Designing a nanobody against polyhydroxyalkanoic acid synthase

How does a binder cover greasy side chains without stranding the charges beside them away from water? That is the problem posed by a mostly helical site on polyhydroxyalkanoic acid synthase from Chromatiaceae. Every structure and binding effect here is computed, not measured.

Target sequence: MSNIHVARPHHLGLEAARAEVERIAARVRDEYGADYHWSGDVLYFKRSGISGRIAVADDSMDLTIKLGLLLTAMQGQIEARLTRKIDEALARYEPKPPRAADG

Starting nanobody: EVQLVESGGGVVQPGRSLRLSCAASGFTTDFDVEHWVRQAPGKGLEWIGNIFDDGNINYNPSLKSLVTISRDDSTNTLYLQMNSLRAEDTAIYYCARVELLDLFILFLEYWGKGTLVTVSS

Numbering runs sequentially along each chain, without an antibody scheme. Swaps are always in the nanobody, and each mutant is compared with the parent sequence, the best design so far.

1. Problem: Do D to S at position 53 and L to Y at position 100 weaken predicted binding? Solution: No, they strengthen it, and both enter the parent sequence. The starting nanobody has no reliable placement, whereas the mutant rests Y100, in its CDR3 loop, against target M74 and R81. S53, in CDR2, makes no lasting contact. The ring is a plausible contributor, but the swaps are not tested separately.

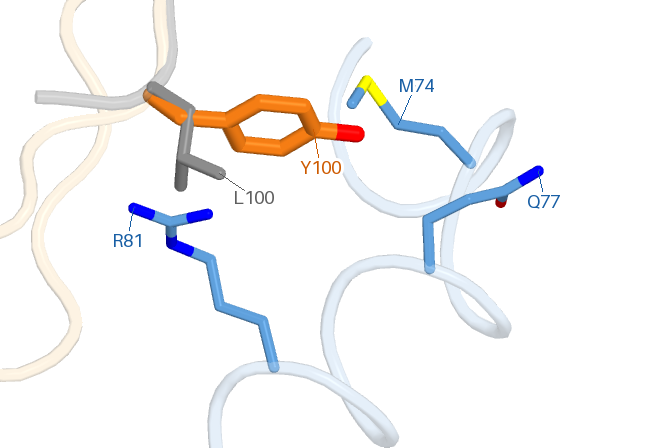
L to Y at position 100, with the old side chain gray, the new one orange and target M74, Q77 and R81 blue. Only one of the repeated predictions is pictured each time, with dashes for its possible hydrogen bonds; the text counts only contacts that most of the models share.

2. Problem: Is V to E at position 33 predicted to improve on the parent sequence? Solution: No, it is a large step backward. V33, in CDR1, lies against target M74, and the mutant no longer docks convincingly. Burying a charge against methionine is probably costly.

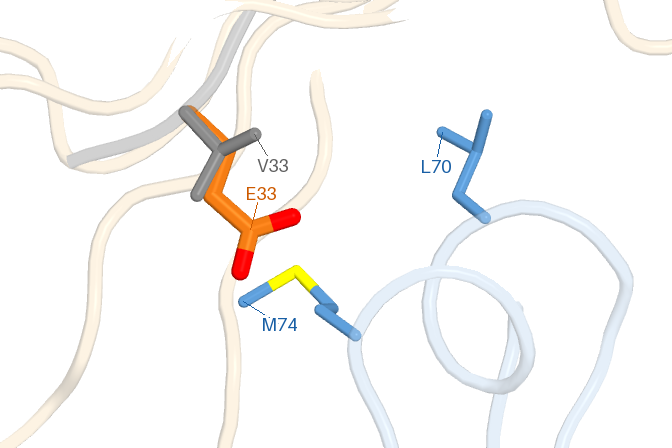
V to E at position 33, beside target L70 and M74.

3. Problem: What follows from Y to F at position 100 with L to I at position 108? Solution: Reduced predicted binding. Y100 touches target M74 and R81, and L108 touches target Y32. These conservative CDR3 swaps leave the placement uncertain, and either could be responsible.

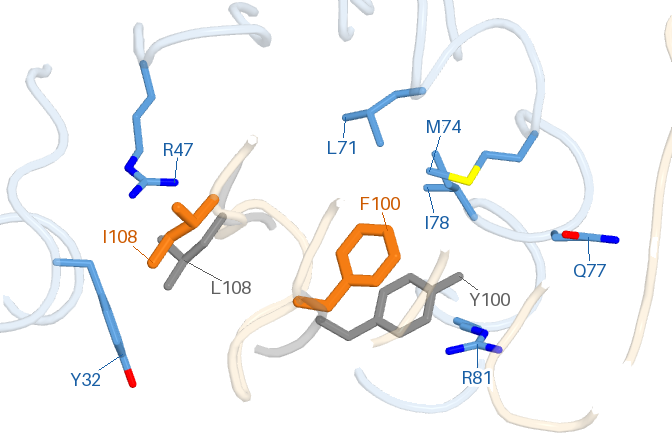
Y to F at position 100 and L to I at position 108, with target Y32, M74 and R81.

4. Problem: F to R at position 104 with L to Y at position 108 makes a better binder: agree or disagree? Solution: Disagree; it is predicted to bind worse. In the parent's CDR3, F104 meets target I24 and L108 meets target Y32. The mutant has no dependable pose to show which swap hurts.

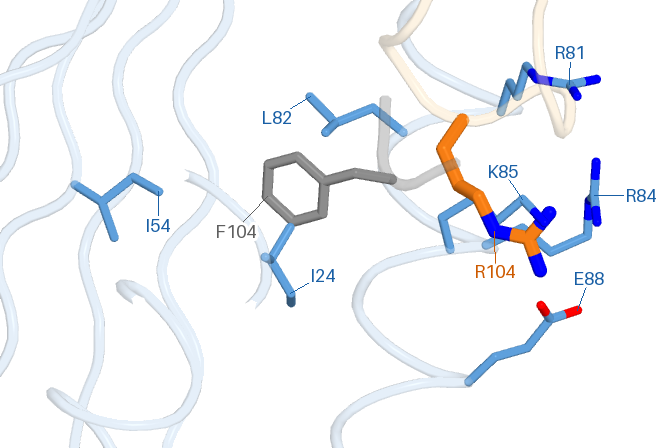
F to R at position 104, with target I24, R81 and K85.

5. Problem: Do F to W at position 52 and D to G at position 102 weaken modelled binding? Solution: Yes, greatly. F52, in CDR2, covers target M74 and Q77, while D102, in CDR3, forms a salt bridge with target K85. The mutant finds no settled position, perhaps because glycine removes that charge and loosens the loop.

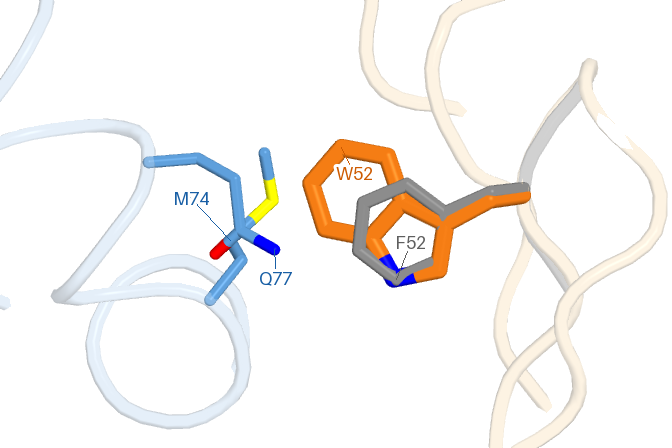
F to W at position 52, beside target M74 and Q77.

6. Problem: Is Y to N at position 100 an expected improvement? Solution: No, it is a major setback. The nanobody loses its well-defined placement. Small, polar asparagine probably cannot replace the broad ring lying against target M74 and R81.

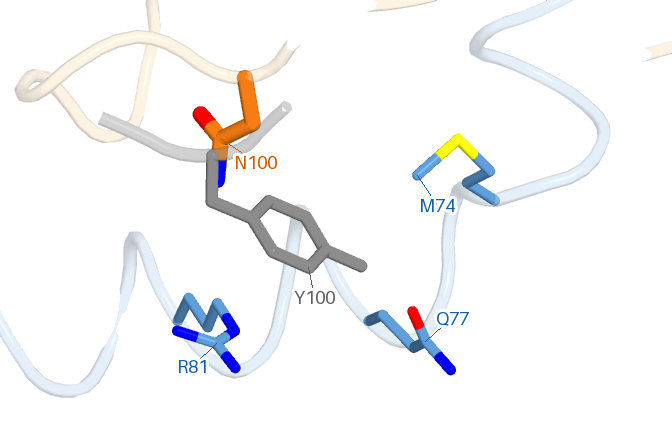
Y to N at position 100, with target M74, Q77 and R81.

7. Problem: What is the consequence of F to E at position 52 with F to Y at position 107? Solution: Sharply reduced computed binding. F52 contacts target M74 and Q77, and F107, in CDR3, nestles among target L71, I78 and R81. Both swaps add polarity at largely greasy contacts, which may explain why no trustworthy pose remains.

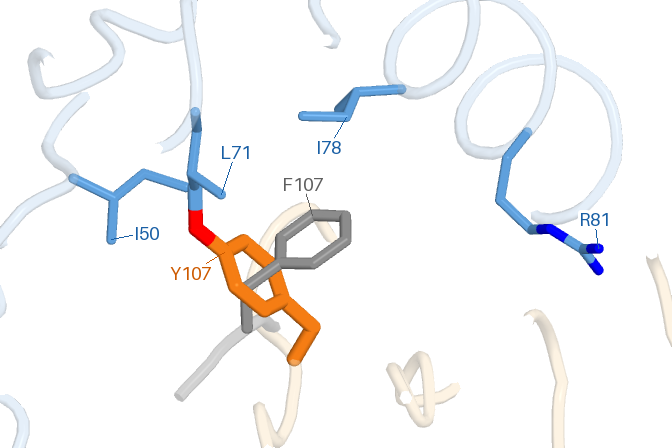
F to Y at position 107, with target I50, L71, I78 and R81.

8. Problem: V to K at position 98 improves binding: agree or disagree? Solution: Disagree; the prediction is far worse. V98, in CDR3, sits against target L70, L71 and M74. That hydrophobic cluster seems to offer lysine's charge no partner, and docking becomes unreliable.

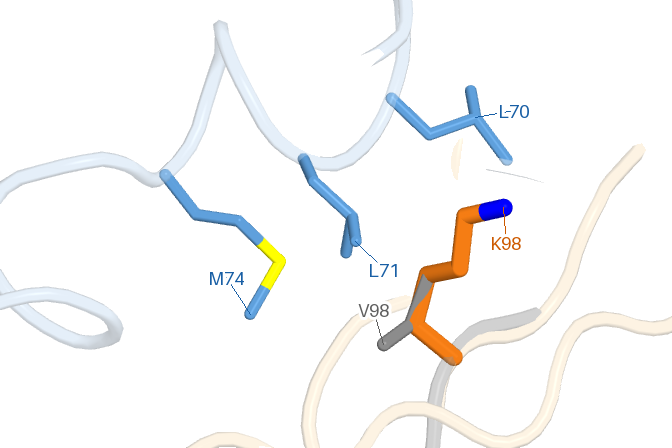
V to K at position 98, beside target L70, L71 and M74.

9. Problem: Do D to Y at position 102 and I to R at position 105 weaken predicted binding? Solution: Yes, severely. D102 pairs with target K85, and I105, in CDR3, reaches target I65 and L82. The mutant cannot be placed with confidence, and both the lost acid and the new charge among hydrocarbons are possible causes.

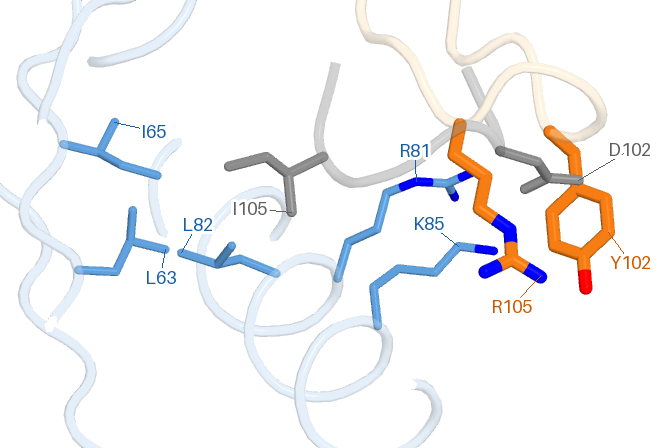
D to Y at position 102 and I to R at position 105, with target I65, L82 and K85.

10. Problem: Is D to Q at position 102 predicted to be an advance? Solution: No, it is a step backward. Neutral glutamine cannot keep the salt bridge to target K85, and the pose becomes doubtful. Every replacement tried here removes the negative charge, suggesting that it matters.

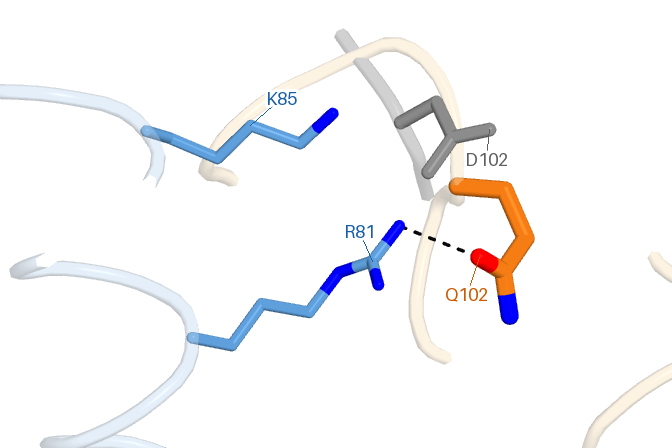
D to Q at position 102, beside target R81 and K85.

11. Problem: What does F to G at position 104 do? Solution: It enhances predicted binding and joins the parent sequence. F104 leans on target I24, while G104 only grazes target I78, R81 and K85. Elsewhere, binder H35 gains target M74, and binder D102 gains a salt bridge to target R27 and packing against target Y32. Binder V98 loses target L71, and binder L103 eases off target R27 and V28. Glycine may let the loop settle into a better overall fit.

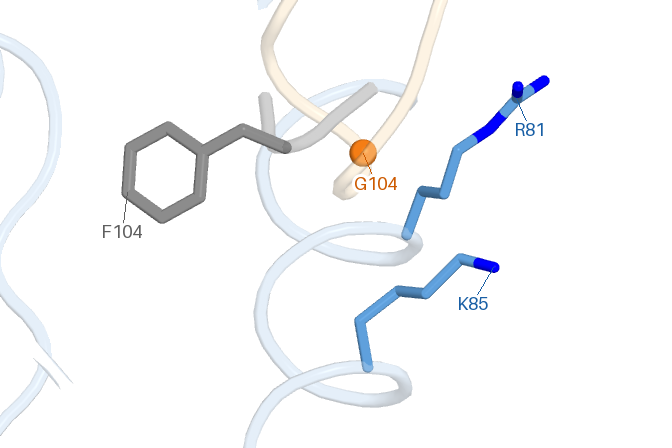
F to G at position 104, with target R81 and K85.

12. Problem: Y to F at position 100 improves this parent sequence: agree or disagree? Solution: Disagree; modelled binding is far worse. Y100 now rests on target R81, and F100 adds target M74 and I78, while binder L103 gains target Y32. However, binder D102 loses its bridge to target R27 and its packing on target Y32, and binder I105 loses target I50. Extra local packing apparently comes at the loop's expense.

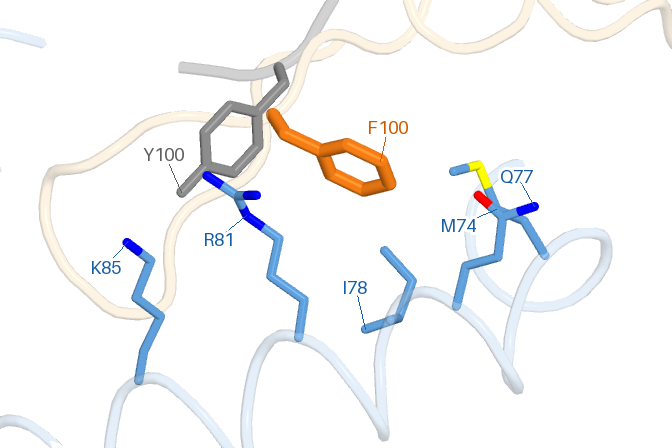
Y to F at position 100, with target M74, I78 and R81.

13. Problem: Do F to W at position 52 and L to E at position 108 weaken computed binding? Solution: No, they strengthen it, and both are carried forward. W52 keeps the contacts with target M74 and Q77. Where L108 only brushes target R47, E108 forms a salt bridge. That pairing is a likely benefit, though neither swap is isolated.

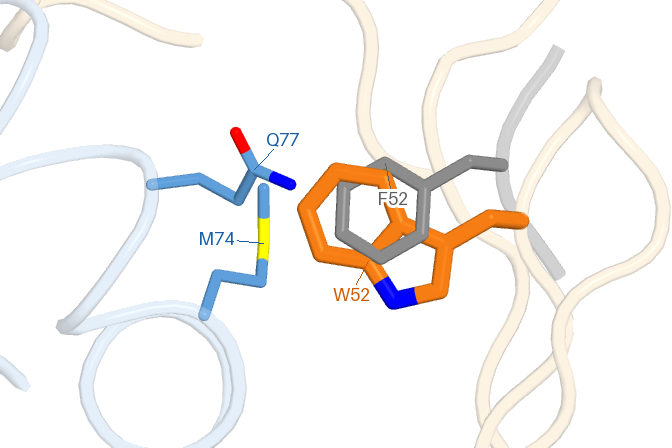
F to W at position 52, with target M74 and Q77.

14. Problem: Is F to P at position 107 a predicted improvement? Solution: No, it is a long step backward. Proline keeps the backbone hydrogen bond to target R47 and contact with target L71, but loses target M74 and I78. Binder H35 also loses target M74, and binder D102 its bridge to target R27. Binder E108 gains target Y32 and binder D102 escapes the like charge of target E31, apparently too little to offset the missing ring.

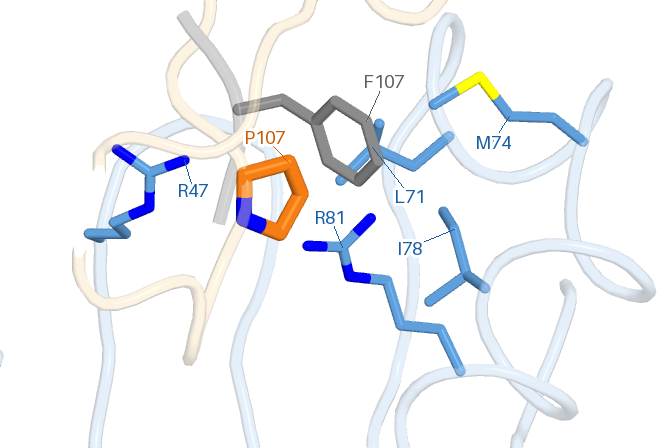
F to P at position 107, with target R47, L71, M74 and I78.

15. Problem: What results from A to I at position 96 with E to D at position 108? Solution: Greatly reduced predicted binding. Position 96, at the base of CDR3, still touches target L70, and D108 still bridges to target R47. Only the contact between binder framework V37 and target L69 disappears, which hardly explains so large a drop.

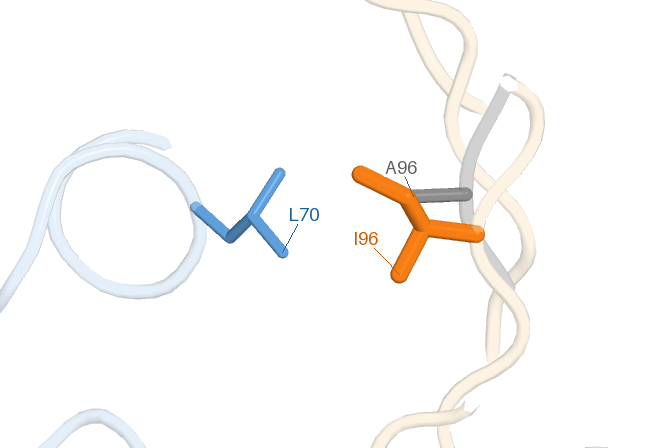
A to I at position 96, beside target L70.

16. Problem: L to P at position 101 with L to F at position 103 makes a better binder: agree or disagree? Solution: Disagree; it is expected to bind far worse. In CDR3, P101 retains target Y32, while position 103 keeps only target K85 among its glancing contacts. Binder V98 and Y100 regain target L71 and M74, respectively, but binder D102 loses its bridge to target R27 and its hydrogen bond and packing with target Y32. A reshaped loop may be responsible.

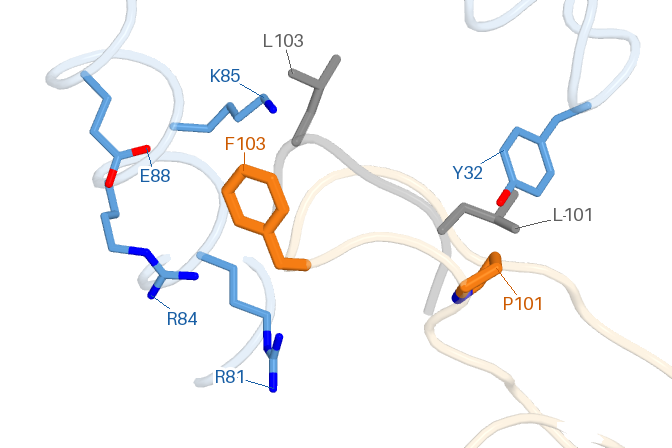
L to P at position 101 and L to F at position 103, with target Y32, R81 and K85.

17. Problem: Does Y to F at position 100 weaken predicted binding in the current parent sequence? Solution: Yes, greatly. Y100 merely skims target R81 and K85, whereas F100 presses on target M74 and R81. Binder V98 gains target L71, but binder I105 loses target I50 and I65, and binder F107 loses target M74. Removing the hydroxyl again seems to disturb the rest of the loop.

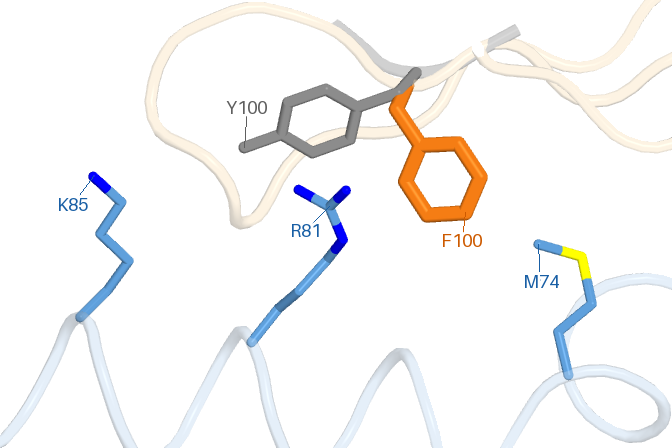
Y to F at position 100, with target M74, R81 and K85.

The best design is mutant 13, carrying W52, S53, Y100, G104 and E108. It is predicted to bind far better than the start, with moderate confidence in its interface.

Final nanobody: EVQLVESGGGVVQPGRSLRLSCAASGFTTDFDVEHWVRQAPGKGLEWIGNIWSDGNINYNPSLKSLVTISRDDSTNTLYLQMNSLRAEDTAIYYCARVEYLDLGILFEEYWGKGTLVTVSS

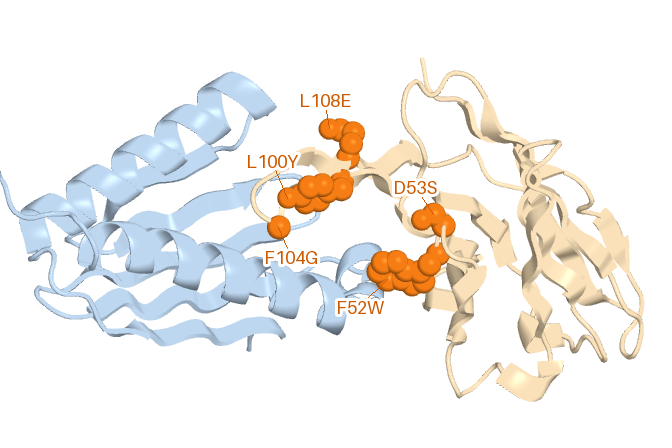
The final complex, with the target pale blue, the binder pale orange and side chains that differ from the start as orange spheres.

The predictions favor a hydrophobic core flanked by acids. Binder V33, H35, A96, V98 and F107 cover the target patch of L70, L71, M74 and I78, with an aromatic ring at binder position 52 alongside. Binder I105 reaches target I50, I65, I78 and L82, and binder framework V37, L45 and W47 meet target L69. Binder D102 and E108 pair with target R27 and R47, respectively. In CDR3, the models prefer tyrosine at position 100, glycine at 104 and phenylalanine at 107. They argue against the charges tried at positions 33 and 98, against removing the acid at 102, and against gaining local packing at the cost of contacts along the loop.